Researcher: Which surface of the target does the binder cover? The target is a lectin from Phanerochaetaceae, and the binder is a nanobody.

Target sequence: MTYTISVRVQSDTRVQLVESSVWHYANGGTWNFSAAPDSFVLTMAGSGTSGMLRFQLPSGELFAIAVGIHNYAPWSGVAVDIGPSDTLQVVHKEFYAGGPRSSPTLKDSVGNSKSGLSAGVLYNDTESNDKSYKAVIAIVI

Starting nanobody: QVQLVESGGALVQPGGSLRLSCAASGFTVSNKNSRWYRQAPGKEREWVAGMLVIFGLNSYEDSVKGRFTISRDDARNTVYLQMNSLKPEDTAVYYCNVKYGRHYWGQGTQVTVSS

This is the structural model for those sequences.
């Protein structure tokens, strides 16, 4: 069973993608970067799969977003106030196995950093259909 | 000329309430991103609350959730911060910020929570 999540970046500042990751069991997941940096497409072979993107602002501030499928439904997460050593190898697994970001599971997410960065993942239900979801990564400074 | 002017800061006892106002001139606050920040003595300025258009809902720093409410009155062109159940750790200068192309800041208003 194949799922896709298409994320479009809507940002009031330039952001640079600095890292990506996929978390999956057996069936794999892949980011498509052909429309980067404006949008990204995650393709997943089943539920229980997710992907993350880690971005850097011109200030050097880092944040990351997560999108995935859990119990056959889309979810998201946002990590703000992360440092250079908070790579996705560290942060992505924090969403799993009782990690500090694993609960609650949220469809739409917003994170607010101490500097005043707000980053969010907002699904668009009117443009989404069965197994093909559309979302916006909203980045506001 | 764009200007933001905060008011409403006062000395109040713990458990008390205040409403801060941020009156804007030279542009309308409707459909603009609005935020409140605060700065305690010897600390960096920190974000407190935001009313951001794209998210469609208000956001709050964890220590103020359930106690503070950001709102806007478009007819008065004013952004508010309602502060309830005030604690000594809420003592700070509070700043309004509105983005209209660039970020505009008010001068700040002092809130002091003390017995």
């Amino acid at each position: 069973m194949t799922y896709t999540i298409s994320v479009r970046v809507q940002s009031d500042t330039r952001v640079q993608l600095v890292e990506s990751s996929v978390w999956h069991y057996a069936n794999g997941g892949t980011w498509n970067f052909s429309a980067a940096p404006d949008s990204f497409v995650l393709t997943m072979a089943g539920s229980g799969t997710s992907g993350m993107l880690r971005f850097q602002l011109p200030s050097g501030e880092l944040f990351a977003i997560a999108v995935g499928i859990h119990n056959y439904a889309p979810w998201s997460g946002v990590a703000v106030d992360i440092g250079p050593s908070d790579t996705l190898q560290v942060v992505h697994k924090e969403f799993y196995a009782g990690g500090p970001r694993s609960s609650p599971t949220l469809k739409d997410s917003v994170g607010n950093s101490k500097s005043g960065l707000s980053a969010g993942v907002l699904y668009n239900d009117t443009e989404s259909n069965d197994k093909s979801y559309k979302a916006v990564i909203a980045i506001v400074i | 000329q764009v200007q933001l002017v905060e008011s409403g800061g006062a000395l109040v006892q713990p458990g008390g309430s205040l409403r801060l106002s941020c009156a804007a001139s030279g542009f309308t606050v409707s459909n603009k991103n609005s935020r409140w920040y605060r700065q305690a003595p010897g600390k960096e300025r920190e974000w407190v609350a935001g009313m951001l258009v794209i998210f469609g809902l208000n956001s709050y720093e964890d220590s103020v959730k359930g106690r503070f409410t950001i709102s806007r009155d478009d007819a008065r062109n004013t952004v508010y911060l309602q502060m309830n159940s005030l604690k000594p750790e809420d003592t700070a200068v509070y700043y309004c910020n509105v983005k209209y192309g660039r970020h505009y800041w008010g001068q700040g208003t002092q809130v002091t929570v003390s017995s």

Modeller: It covers a patch of strands and neighbouring loops near the end of the lectin chain shown. All structures and binding effects here are computed, with nothing measured in an assay. Numbering runs sequentially along each chain, without an antibody scheme.

In the binder's CDR2, F55 lies across target V110, S118, A119, G120, L122, A138 and V140, with binder L52 and I54 alongside. Framework Y37 and W47 rest against target G116. R35 in CDR1 and H103 in CDR3 hydrogen-bond to target backbone, while K99 in CDR3 forms a salt bridge with target D12.

Researcher: With that as the template, our best design so far, what do R35I and H103I do?

Modeller: Computed binding goes down sharply. R35 hydrogen-bonds to the backbone of target G116, V140 and I141, and H103 to that of I141, whereas the mutant has no reliable placement. Isoleucine side chains cannot make those bonds, a likely cause, though the swaps cannot be judged separately.

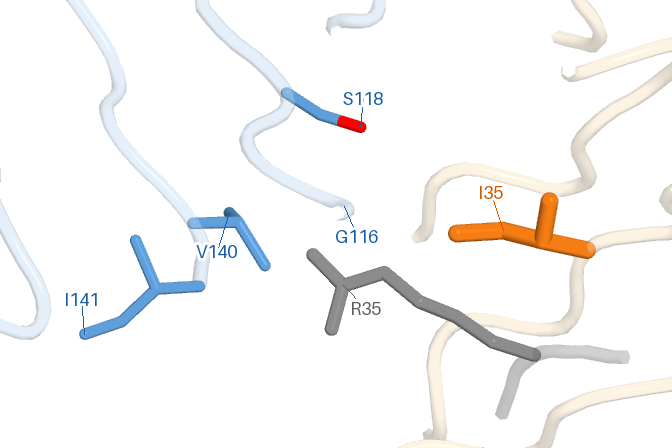
R35I near target G116, S118, V140 and I141, with the old side chain gray, the new one orange and target residues blue. Throughout, dashed lines are the polar contacts of just the one model drawn; the text goes by what most predictions agree on, which may be fewer bonds.

Researcher: What about N33Y with S59Q?

Modeller: This mutant scores far below the template. N33 in CDR1 only grazes target V140, and S59 in CDR2 brushes target V110 and N112. After the swaps, the binder's position is uncertain. Larger side chains may crowd the interface, but such light contacts leave the cause open.

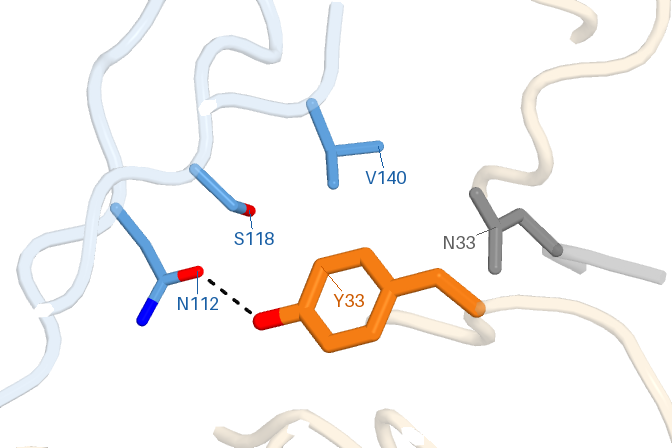
N33Y beside target N112, S118 and V140.

Researcher: And F55R with S59R?

Modeller: They are predicted to destabilize the complex severely. F55 covers a largely nonpolar patch including target V110, L122 and V140, and no convincing arrangement emerges for the mutant. Burying a charge in place of that ring is probably costly, although S59R may contribute.

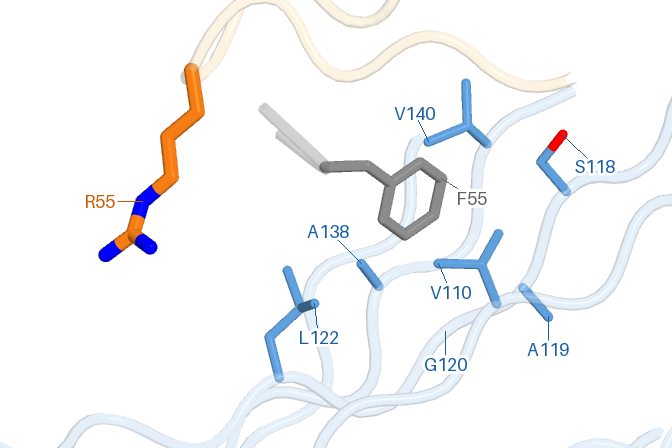
F55R laid onto the template's pose, among target V110, G120, L122, A138 and V140.

Researcher: How do K32H and K99Y fare?

Modeller: Predicted affinity is much lower. K32 in CDR1 has no lasting target contact, while K99 pairs with target D12. The mutant cannot be placed with confidence. Since tyrosine lacks the charge for that salt bridge, K99Y is the likelier cause.

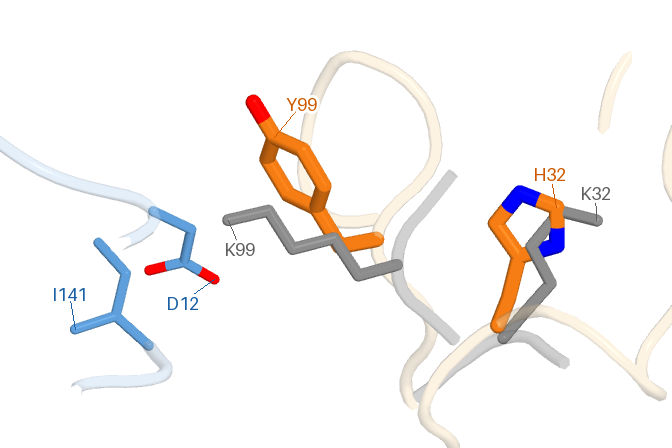
K99Y and K32H laid onto the template's pose, with target D12 and I141.

Researcher: What happens with N33R and R35M, both in CDR1?

Modeller: Computed binding goes far down. Methionine cannot reproduce R35's hydrogen bonds to the target backbone, and an arginine at binder position 33, where asparagine skims target V140, apparently does not compensate. The mutant's geometry is too uncertain to assign new contacts.

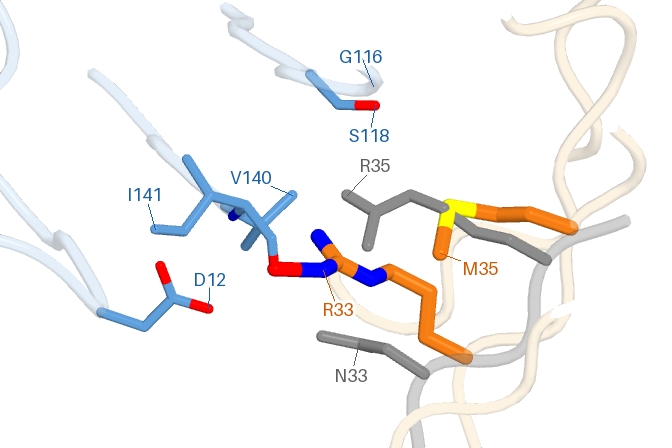
N33R and R35M with target D12, G116, S118, V140 and I141.

Researcher: And N33D together with V53I?

Modeller: The pair is predicted to stabilize the complex, and both swaps enter the template. D33 grazes target V140 as asparagine does, and position 53 in CDR2 has no steady contact with either side chain. Binder R35 even loses its bond to the backbone of target V140, so these contacts do not explain the gain.

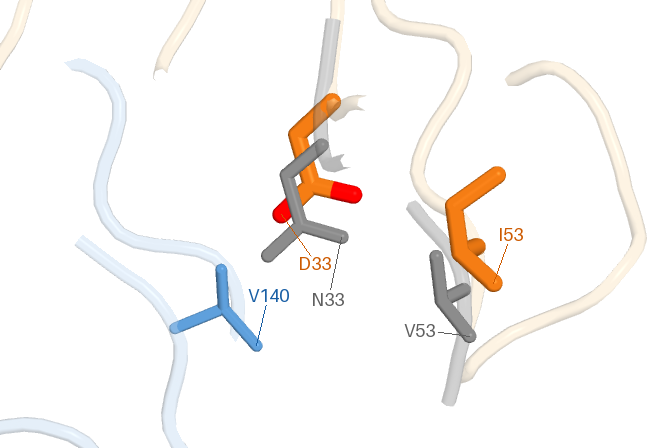
N33D and V53I with target V140.

Researcher: What do L52I and K99Y do to that template?

Modeller: Predicted affinity is lower. Binder position 52 rests against target V140 either way. K99, however, has both its salt bridge to target D12 and a hydrogen bond to the I141 backbone in this template, while Y99 holds no persistent contact. That loss plausibly outweighs binder R35 regaining its bond to target V140.

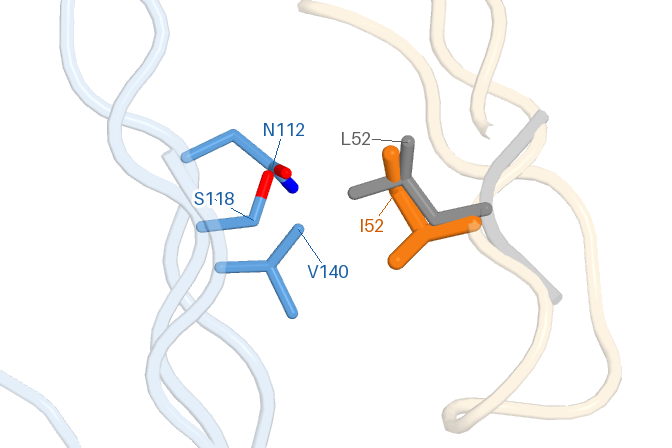
L52I beside target N112, S118 and V140.

Researcher: How about S59G and K99L?

Modeller: The mutant scores far below the template. S59 now hydrogen-bonds to target N112, and glycine removes its hydroxyl, while leucine removes the charge facing target D12. No dependable pose results, and either loss could matter.

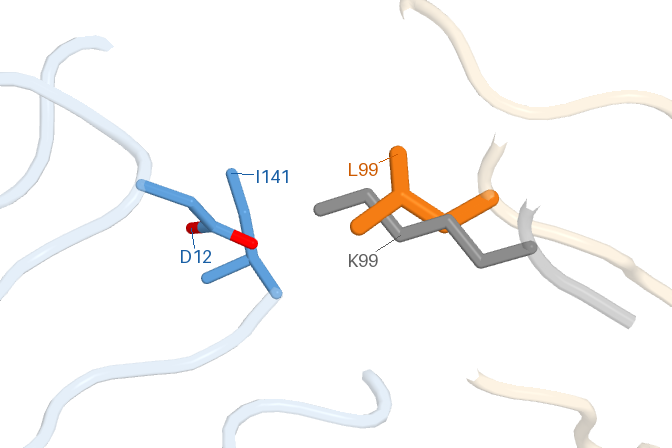
K99L near target D12 and I141.

Researcher: And N58P with K99Y?

Modeller: Computed binding goes down steeply. Y99 again gives up lysine's contacts with target D12 and I141. Position 58 in CDR2 makes no steady contact before or after, but proline restricts the backbone and might add a penalty by distorting that region.

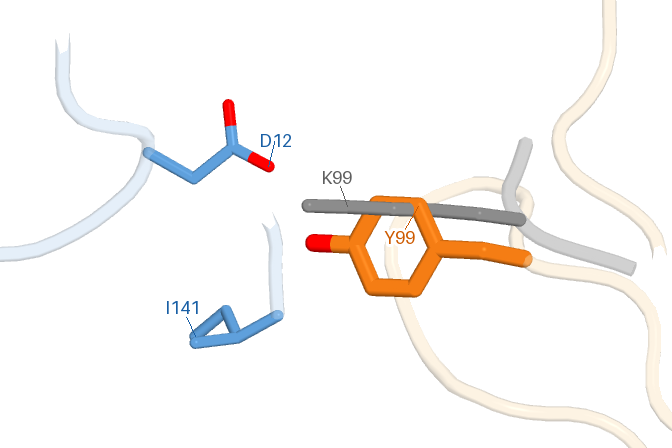
K99Y near target D12 and I141.

Researcher: What comes of R35Q and K99F?

Modeller: These swaps are predicted to destabilize the complex greatly. In the template, R35 bonds to the backbone of target G116, and K99 engages target D12 and I141. The mutant has no trustworthy placement. Glutamine is shorter than arginine and phenylalanine is nonpolar, so lost reach and lost positive charge may both count.

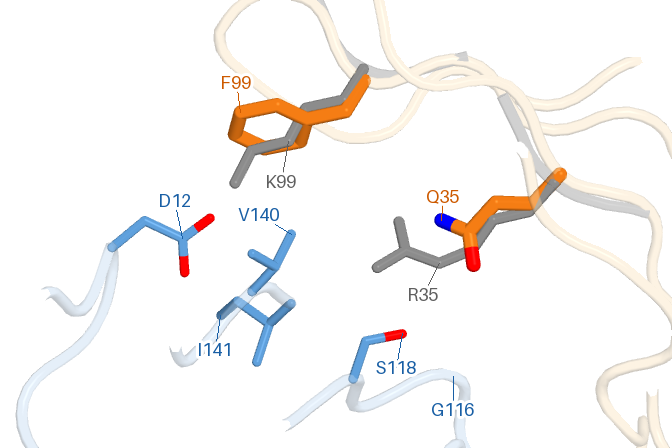
R35Q and K99F laid onto the template's pose, with target D12, G116, V140 and I141.

Researcher: What about D33V and K99R?

Modeller: Predicted affinity is far lower. D33 only brushes target V140, and arginine keeps the charge that K99 offers target D12, yet the mutant's pose is unresolved. Arginine's broader tip may fit poorly, or losing the binder's aspartate may be costly. This pair cannot distinguish the two.

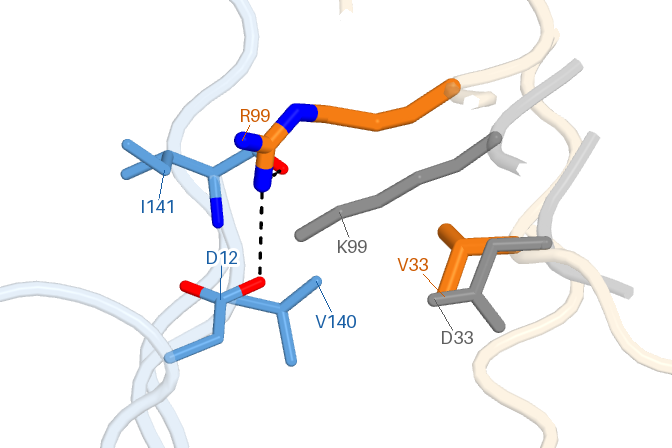
K99R and D33V with target D12, V140 and I141.

Researcher: And R35K with L52I?

Modeller: Computed binding goes up, making this mutant the template. K35 keeps the hydrogen bond to the backbone of target G116, and I52 stays against target V140. Binder K99 loses its bond to target I141 but retains the salt bridge. Conserved chemistry may explain why the swaps are tolerated, though the contacts show no reason for an improvement.

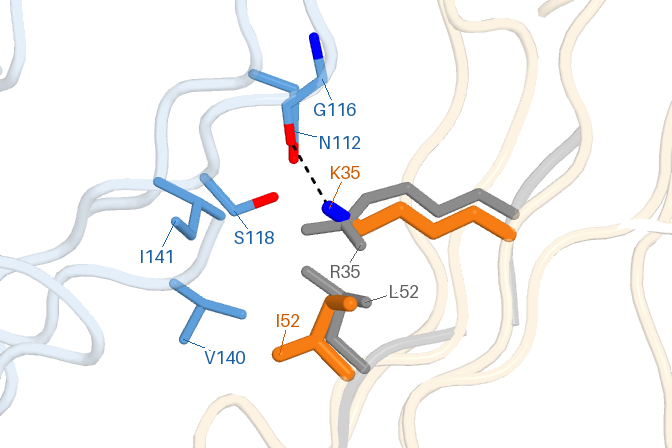
R35K and L52I with target N112, G116, S118, V140 and I141.

Researcher: What follows from K35R and Y100D?

Modeller: This mutant scores above the template and replaces it. The restored arginine bonds to the backbone of target V140 as well as G116, and binder K99 regains its bond to target I141. Position 100 in CDR3 has no steady target contact as tyrosine or aspartate. The added bonds may help, but Y100D could act indirectly, so neither swap earns sole credit.

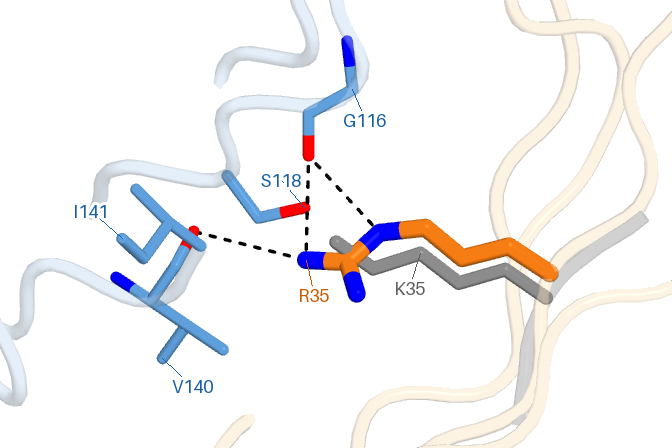
K35R beside target G116, S118, V140 and I141.

Researcher: How do I52H and F55V fare?

Modeller: Predicted affinity is much lower. Both template residues lean on target V140, with F55 spreading over the surrounding strands, whereas the mutant finds no well-defined position. Valine probably covers too little of that patch, and histidine may be too polar beside it.

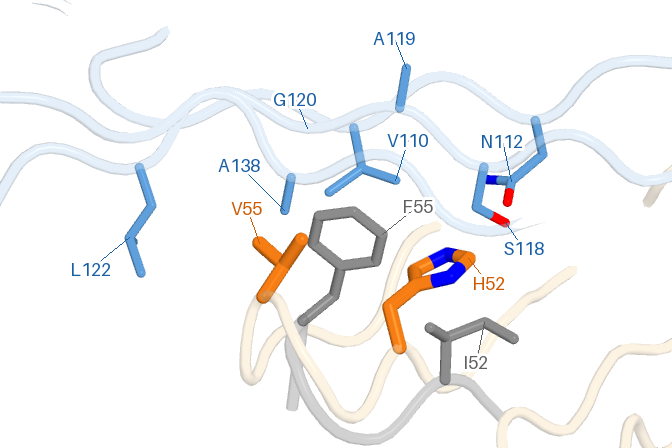
F55V and I52H with target V110, N112, S118, G120, L122 and A138.

Researcher: And V29F with K99N?

Modeller: Computed binding goes down, so the template stays. Position 29 in CDR1 has no lasting contact in either form. N99 keeps the hydrogen bond to the backbone of target I141, and binder R35 gains one there, but the salt bridge to target D12 is gone. This suggests that those bonds do not make up for the charge pair.

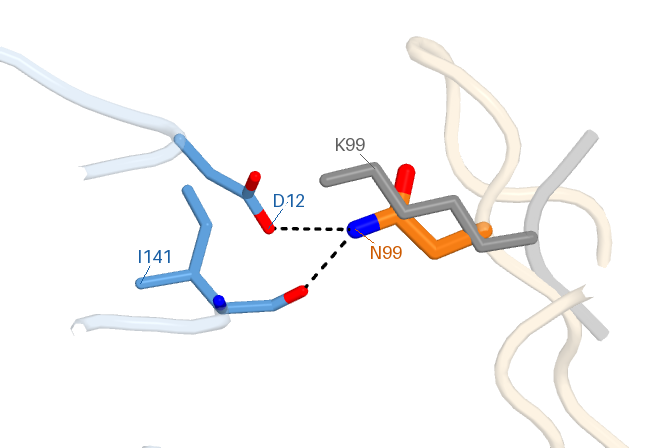
K99N near target D12 and I141.

Researcher: Which design comes out best overall?

Modeller: The one carrying N33D, L52I, V53I and Y100D, with position 35 back at arginine. Its predicted affinity is far higher than the starting nanobody's, and its interface is modelled with confidence.

Final nanobody: QVQLVESGGALVQPGGSLRLSCAASGFTVSNKDSRWYRQAPGKEREWVAGMIIIFGLNSYEDSVKGRFTISRDDARNTVYLQMNSLKPEDTAVYYCNVKDGRHYWGQGTQVTVSS

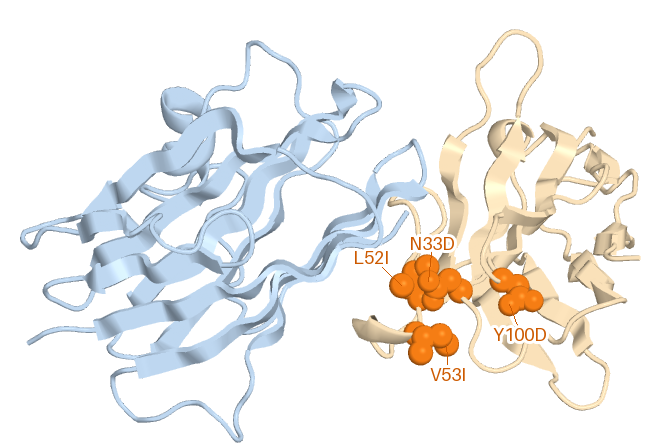
The whole final complex, with the target pale blue, the binder pale orange and side chains that differ from the start as orange spheres.

Researcher: What does this target want from a binder?

Modeller: The predictions favor nonpolar cover over the strands, with positive side chains toward the loops. On the strands, that means phenylalanine at binder position 55, flanked by aliphatic I52 against target V140 and I54 against target A138.

Toward the loops, they favor lysine at 99, pairing with target D12. Every mutant replacing it scores below its template, even with arginine, although each carries a second swap. Position 35 appears to need a long, positive hydrogen-bond donor for the backbone of target G116, and both arginine and lysine occur in improved designs.

Around these, binder H103 bonds to the backbone of target I141, and S59 to target N112. Framework Y37, E46 and W47 together cover target N112, K114 and G116, with a backbone hydrogen bond between binder W47 and target K114.

The predictions also favor keeping binder D33, I53 and D100, though they make little or no contact and their separate effects are unknown. They disfavor mutants with a neutral residue at 35 or 99, a charged or small one at 55, a bulky one at 33, proline at 58, histidine at 52, or a replacement for S59 or H103, with the caution that all this evidence comes from paired swaps.